# Mutating an antibody Fv against a Katanobacteria ferredoxin-type protein

A proline, set directly after a cysteine in a loop, is the most distinctive residue of this site. It belongs to the target, a 4Fe-4S ferredoxin-type domain-containing protein from Katanobacteria.

Target sequence: MGDKIHKVKINSEKCIACGVCMSNDPNFFKLNEEKNVTEIDYSAKKPDDYTLEMIAQMCPVGAIEIYDENGNLITPNI

Starting Fv: VH: QVQLQQSGAELVRPGTSVKISCKASGYTYTTIRLGWVKQRPGHGLEWIGDIFSRYGLDNYNEKFKGKATLTADTSSSTAYMQLSSLTSEDSAVYFCATLTPPENYWGQGTTLTVSS VL: DIQMTQSSSSFSVSLGDRTTITCKASEDIGILLAWFQQKPGNAPRLLISGASIRQTGVPSRFSGSGSGKDYTLSITSLQTEDVATYYCQQVTLELYTFGGGTKLEIK

This is the structural model for those sequences.
């Protein structure tokens, strides 16, 4: 039984602005060019849970943090 | 944090099947996408497939379809790989691992020897 | 399938020298490239993720570079403990193919 994704954050200290997450969902993940990091547009439609976890797993630095409804970190596992 | 413990070495005869286990600890098993890798001298590391138990999904290298079957038992936090119709070419060390860097958790390896 | 090619299967290198190991992808994989070190009898150890991101505990003499299709792992001031086989890995979509490996040996 898997927990539903409740919260998604970008760890800006890890993010390298590689473009992987933005190319997979450009409405949800936006480049902040001044800071050279990806930020989440929380007003946009969130991807479904599977898609979001796959995008997070493609992040080479594990900067996309995903939490379940109880506040437990689902990913990254590092 | 996460630790992957594999079942012990196997010595088996050709034409039989074997099932290798990989038990995860340290996190809820359903949060880990677990891959399997074959290593034979002269052949390097070969990805076999992976299983993402949270979604009931598996993905196979085409080369290993029909050879390998990946399953998981979430209640015991254990993944399994069954290898069928064994031949000497299946003799190798097999690893379970998280294959999505920066994650870096590998089992210790399971040596399979297929011998007549 | 994306093919990962390491053109050299082995190098003989002197202690203290600089060495580079190359990896070529058959398709553009961006920075979705990792480098692993493996010593006999052990599981592989992740050195570099995202083509250039050195992992915690990896000595600074290791560095990675490249994007697109061509990648390098550089080891400066080679030490005896660096004798190992080095593999590149691509992680695009749901594929996880490895290069054939490059074994470093001491002259």

The structures and binding effects described here, however plausible, are computed and have not been measured. Numbering is sequential along each chain. Binder residues carry a VH or VL prefix, and unprefixed residues are the target's.

The proline is P60, and its loop follows a helix bearing Y50, E53, M54, Q57 and M58. CDR-H2 meets the start of that helix, CDR-H3 reaches the loop and the C-terminal N77 and I78, and VL covers I16, C18 and V20. Each candidate is compared with the reference, the best design so far.

## VH Y27F and VH Y105L

VH Y27 in CDR-H1 and VH Y105 in CDR-H3 both lie against N77, and VH Y105 hydrogen-bonds to its backbone. What the pair does to predicted binding is leave it about the same.

Neither replacement keeps a lasting contact, but VH T31 and VH I32 take up N77, which may compensate. The starting design remains the reference.

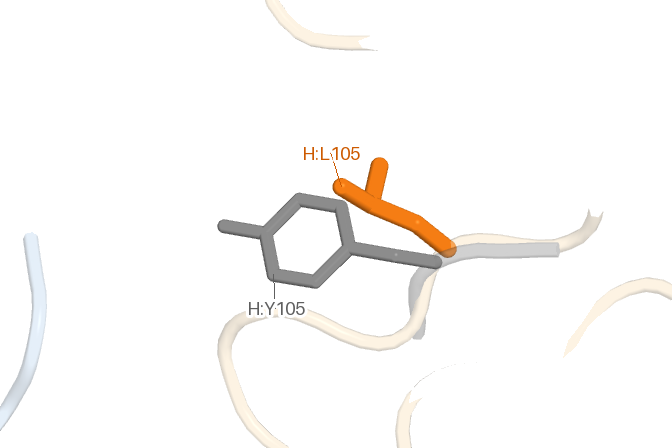
VH Y105L, with no target residue near enough to draw; close-ups show old side chains in gray, new ones in orange and target residues in blue. Here and below, any dashes link polar atoms that lie close in one sampled model; the description keeps to bonds found in a majority of the models.

## VH Y55R and VL S49T

VH Y55 in CDR-H2 rests against D49, Y50 and E53, hydrogen-bonding to E53 and the D49 backbone. The framework residue VL S49 hydrogen-bonds to the P60 backbone. According to the prediction, this candidate binds far worse than the reference.

No reliable arrangement of the complex emerges. Arginine complements the acidic neighbors but may fit less well than a ring, and threonine's extra methyl could also contribute.

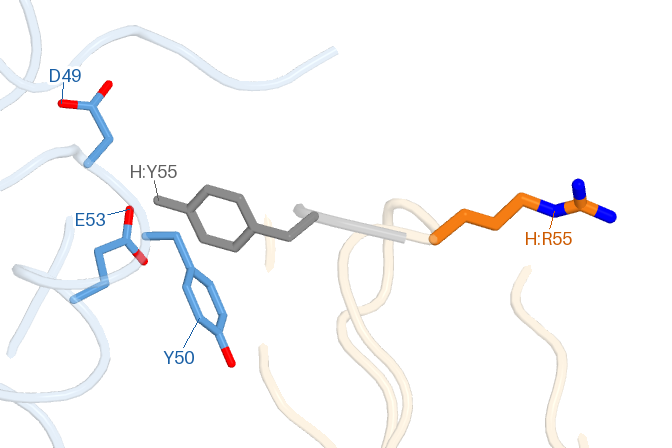
VH Y55R overlaid on the reference complex, beside D49, Y50 and E53.

## VH Y105F and VL L93N

VH Y105 bonds to the N77 backbone, while VL L93 in CDR-L3 only grazes M54 and M58. Our model suggests that these mutations hinder recognition of the target.

The binding geometry is uncertain. Since VH Y105 was replaced earlier without evident cost, suspicion falls on placing a polar asparagine near two methionines.

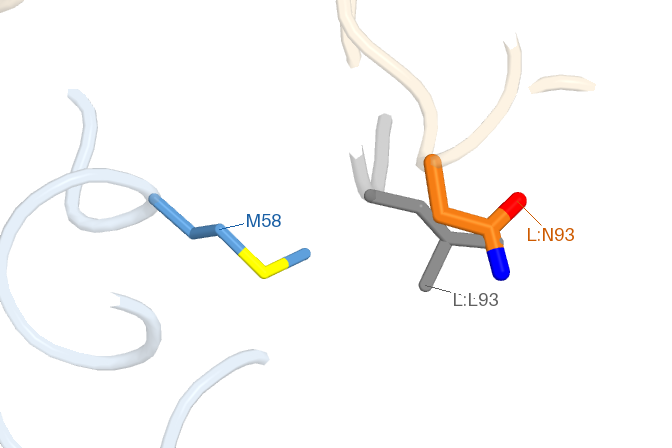
VL L93N overlaid on the reference complex, near M58.

## VH I32K and VL L93D

VH I32 in CDR-H1 brushes N77, and VL L93 sits at the edge of M54 and M58. What these mutations do to predicted binding is weaken it greatly.

The model cannot place this Fv with confidence. Both mutations put a charge where a hydrocarbon side chain was, and either could be costly to shield from water.

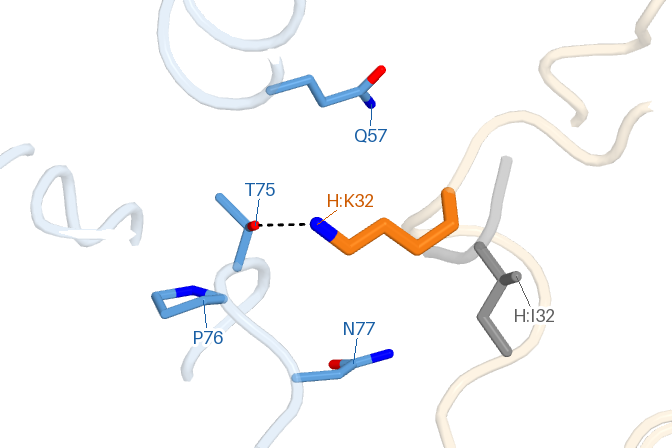
VH I32K with Q57, T75, P76 and N77.

## VH Y55G

This mutation strips away the side chain that spans D49, Y50 and E53. According to the prediction, the glycine variant binds far worse than the reference.

It has no dependable docked structure. As a single mutation, it shows that the tyrosine matters in the model, probably by supplying both a broad ring and a hydrogen-bonding hydroxyl. Glycine may also loosen the loop.

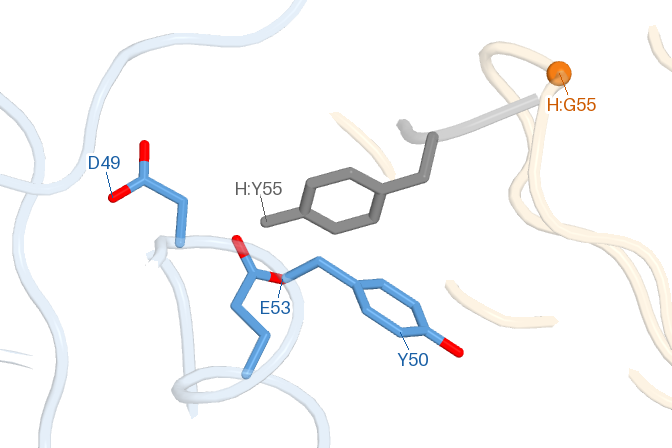
VH Y55G overlaid on the reference complex, beside D49, Y50 and E53.

## VH R33E and VH E103D

VH R33 in CDR-H1 lies along M54 and Q57. VH E103 in CDR-H3 touches I78 and hydrogen-bonds to N77. Our model suggests that the pair severely hinders recognition.

The complex is poorly defined. Reversing a charge near the helix carrying E53 could be repulsive, and the shorter aspartate may not reach N77.

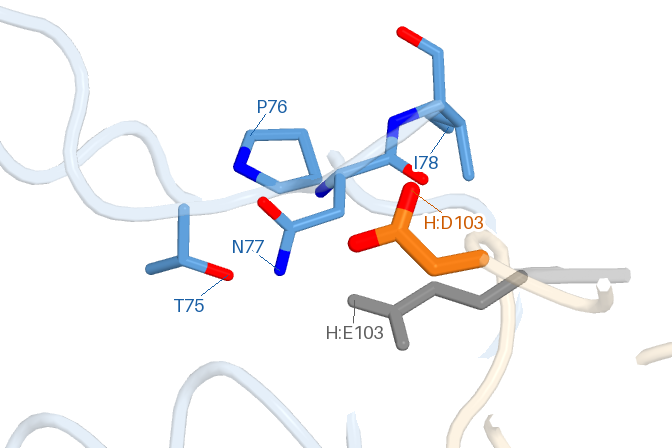
VH E103D overlaid on the reference complex, with T75, P76, N77 and I78.

## VH R33Y and VH Y55D

VH R33 contacts M54 and Q57, and VH Y55 covers D49, Y50 and E53. What this combination does to predicted binding is weaken it sharply.

No trustworthy contacts can be read. Losing VH Y55 could be enough, especially with a carboxylate now facing two acidic residues, so little is learned about VH R33Y.

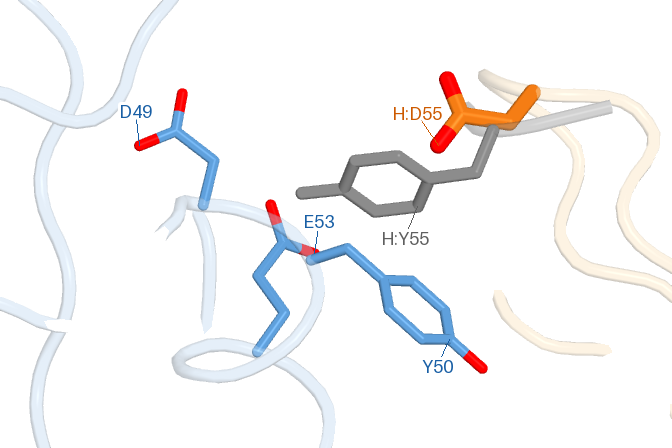
VH Y55D overlaid on the reference complex, beside D49, Y50 and E53.

## VH F52G and VL E94R

VH F52 in CDR-H2 sits against E53 and M54, whereas VL E94 in CDR-L3 has no persistent contact. According to the prediction, this candidate binds worse than the reference.

The Fv repositions, and the glycine loses touch with the target. VL R94 reaches Y50 and VH R33 forms a salt bridge with E53, but VH R54 loses its own bridge to E53 and VH Y55 its bond to D49. The missing ring may have braced those CDR-H2 contacts.

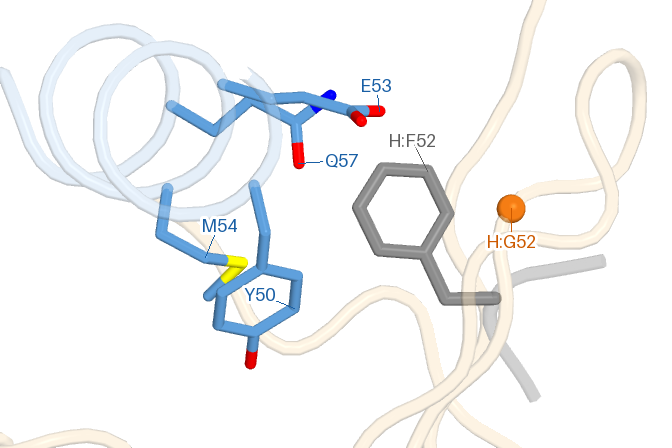
VH F52G with Y50, E53, M54 and Q57.

## VH R33L and VL S49R

VH R33 leans on M54 and Q57, and VL S49 bonds to the P60 backbone. Our model suggests that these mutations strongly hinder recognition.

The docking is too uncertain to interpret. Leucine lacks arginine's reach and charge, while an arginine in place of the small serine may crowd the proline loop.

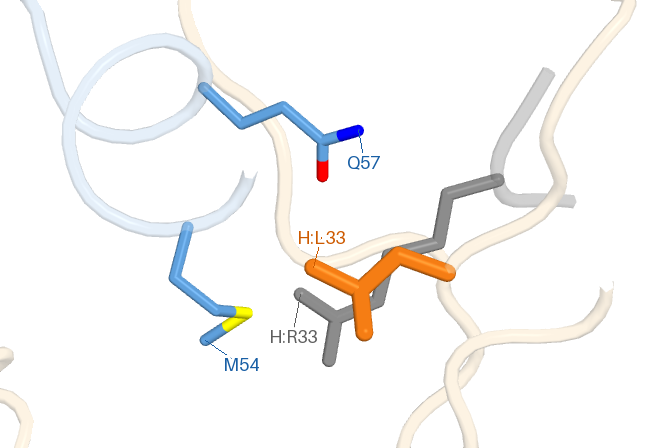
VH R33L with M54 and Q57.

## VH F52V and VL G50R

VH F52 covers E53 and M54, and VL G50 in CDR-L2 just reaches P60. What the pair does to predicted binding is weaken it greatly.

The model settles on no credible complex. Valine may leave a gap over the helix, or arginine may need room that glycine did not.

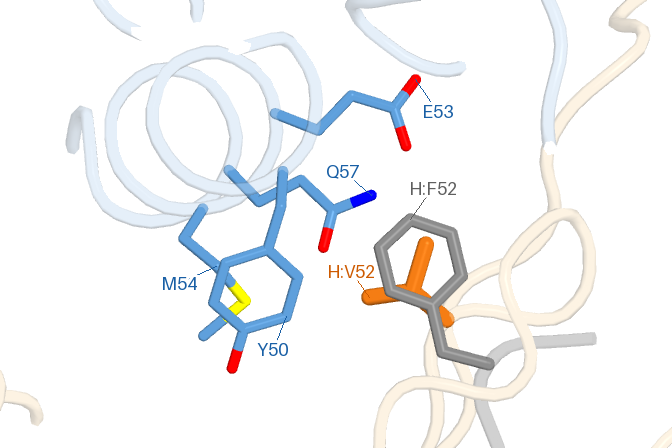
VH F52V with Y50, E53, M54 and Q57.

## VH I32T and VH P102R

VH I32 has only a glancing contact with N77. VH P102 in CDR-H3 nestles against P60, V61, G62 and I78. According to the prediction, this candidate binds better than the reference.

The Fv settles differently. VH T32 meets Q57, and VH R102 hydrogen-bonds to the C59 backbone while still touching P60, V61 and G62. The VH T31 backbone gains a bond to Q57 and VH P101 meets M58, although some N77 contacts go. A closer fit to the helix may explain the gain, which cannot be assigned to either mutation. Both carry forward into the new reference.

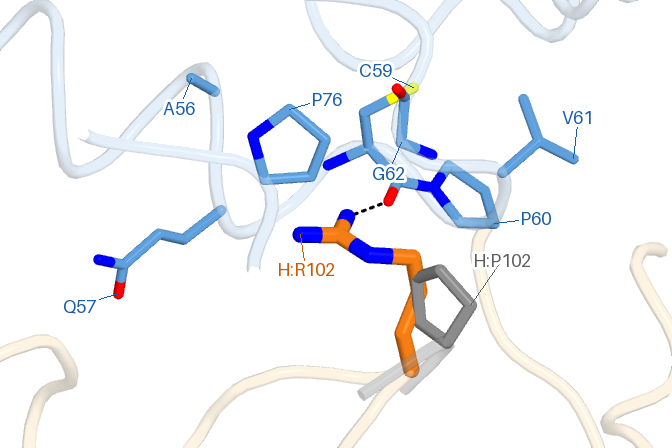
VH P102R with Q57, C59, P60, V61 and G62.

## VL L93M

In the new reference, VL L93 fits against N24, M54 and I55. Our model suggests that methionine here severely hinders recognition.

It keeps N24 and M54, loses I55 and reaches T51 and M58. These contacts do not explain so large a drop, though leucine's compact, branched shape may suit the space better than a flexible chain.

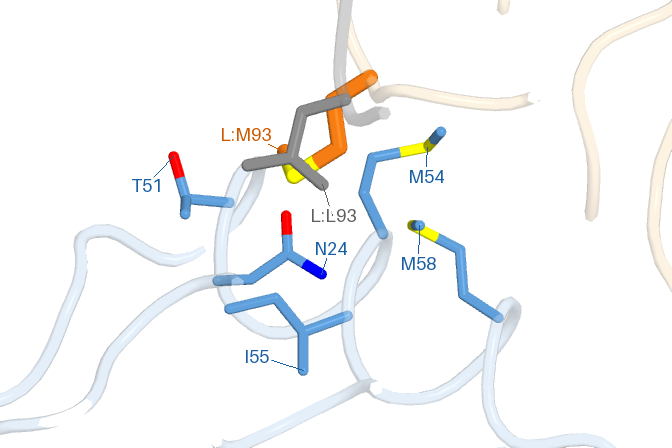
VL L93M with N24, T51, M54, I55 and M58.

## VH L57R

VH L57 in CDR-H2 touches only Y50. What this mutation does to predicted binding is strengthen it.

Arginine also touches only Y50, so the contacts leave the reason open. Its positive group could interact favorably with the aromatic ring or suit the acidic surface nearby. This candidate becomes the reference.

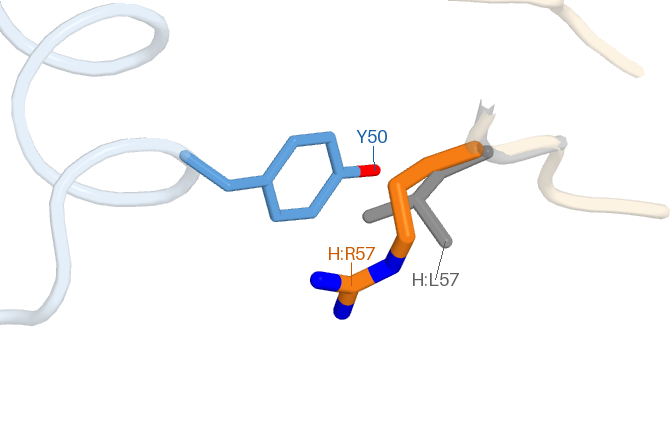
VH L57R beside Y50.

## VH T100L and VL L32N

VH T100 in CDR-H3 contacts Q57, and VL L32 in CDR-L1 now rests on V20 and S23. According to the prediction, this candidate binds worse than the reference.

VH L100 retains Q57, but VL N32 only skims V20, S23, N24 and M58. Looser hydrophobic contact around V20 is a likely cause, though the bulkier VH L100 may share responsibility.

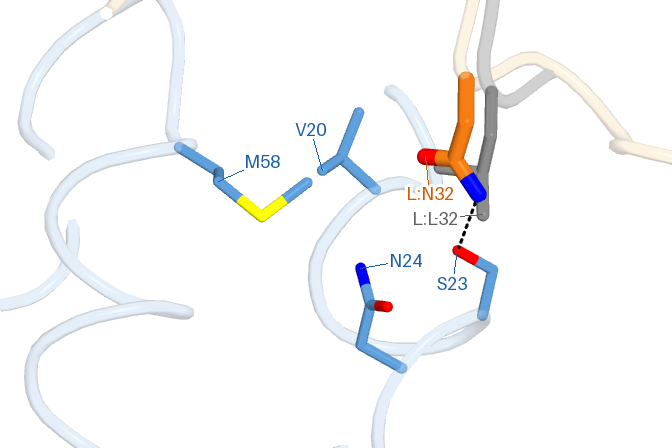
VL L32N with V20, S23, N24 and M58.

## VH P101Q

VH P101 in CDR-H3 lies against M58. Our model suggests that glutamine has little effect on recognition.

It keeps M58 and adds a backbone-to-backbone hydrogen bond with Q57. Meanwhile VH R102 trades its backbone bond to C59 for one to I78 and leaves G62. Gains and losses seem to cancel, and the reference keeps its proline.

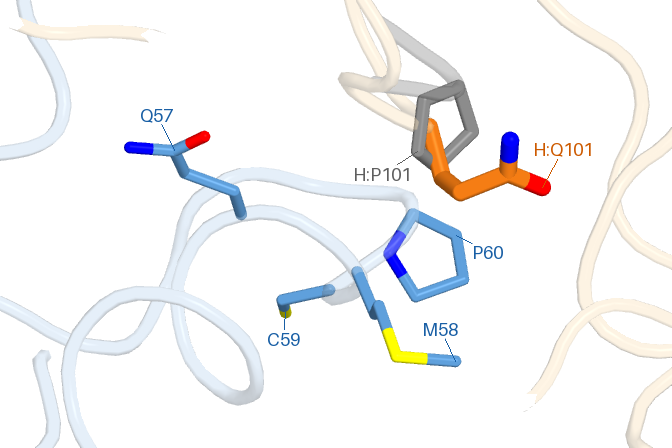
VH P101Q with Q57, M58, C59 and P60.

## VH F52Y and VH R102A

VH F52 now touches Y50, E53 and M54, while VH R102 bonds to the C59 backbone and covers P60, V61 and G62. What these mutations do to predicted binding is strengthen it.

VH Y52 stays against Y50 and E53 and hydrogen-bonds to E53 and Q57. VH A102 touches only V61, and CDR-H1 gains contacts with I74 and N77. The added hydroxyl is an attractive explanation, but the smaller alanine may also help the Fv settle. Both mutations carry forward.

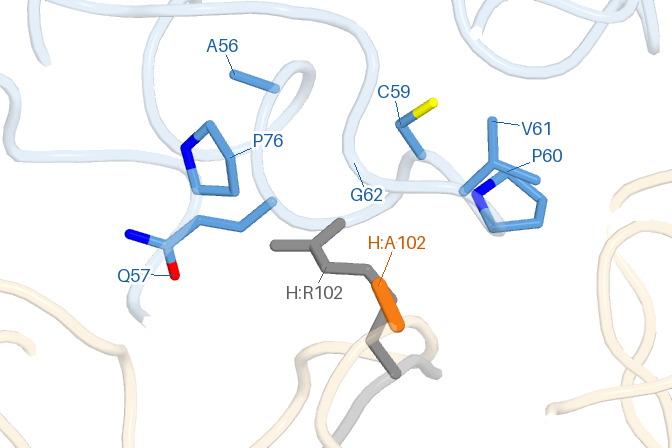
VH R102A with Q57, C59, P60, V61 and G62.

## The resulting design

The best design overall carries VH I32T, VH F52Y, VH L57R and VH P102A, with VL unchanged. It is predicted to bind far better than the starting Fv, through a confidently modelled interface.

Final Fv: VH: QVQLQQSGAELVRPGTSVKISCKASGYTYTTTRLGWVKQRPGHGLEWIGDIYSRYGRDNYNEKFKGKATLTADTSSSTAYMQLSSLTSEDSAVYFCATLTPAENYWGQGTTLTVSS VL: DIQMTQSSSSFSVSLGDRTTITCKASEDIGILLAWFQQKPGNAPRLLISGASIRQTGVPSRFSGSGSGKDYTLSITSLQTEDVATYYCQQVTLELYTFGGGTKLEIK

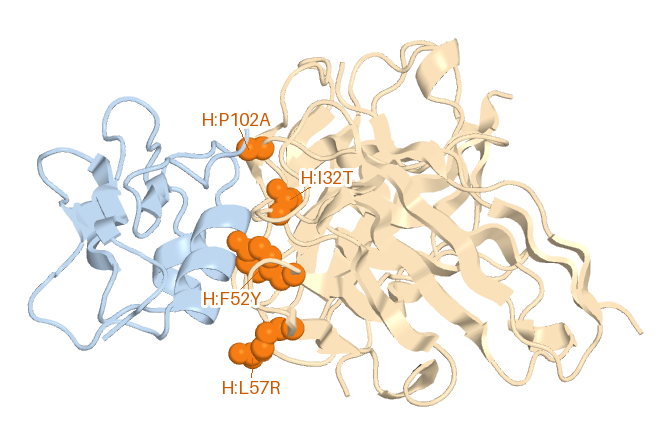
The whole final complex, with the target in pale blue, the Fv in pale orange and side chains that differ from the start as orange spheres.

## What this target wants from a binder

The predictions favor aromatic, hydrogen-bonding side chains against the helix from D49 to Q57. VH Y55 has the most direct support, and VH Y52 bridges E53 and Q57. Arginines suit this acidic region at VH 57, beside Y50, and at VH 54, paired with E53. VH R33 also seems worth keeping, although it was never mutated alone.

In VL, the predictions favor leucine at 93, against N24 and M54, and more tentatively at 32, against V20. Around the P60 loop, the best design has alanine at VH 102, but VH 101 accepts proline or glutamine. Near N77, VH T32 supplies a hydrogen bond, while the starting tyrosines at VH 27 and VH 105 appear replaceable.

The predictions argue against replacing VH Y55, shrinking VH 52, or putting methionine or polar residues at VL 93. Large side chains at VL 49 and VL 50, lysine at VH 32 and an acid at VH 33 also look unfavorable, though those warnings rest on paired mutations.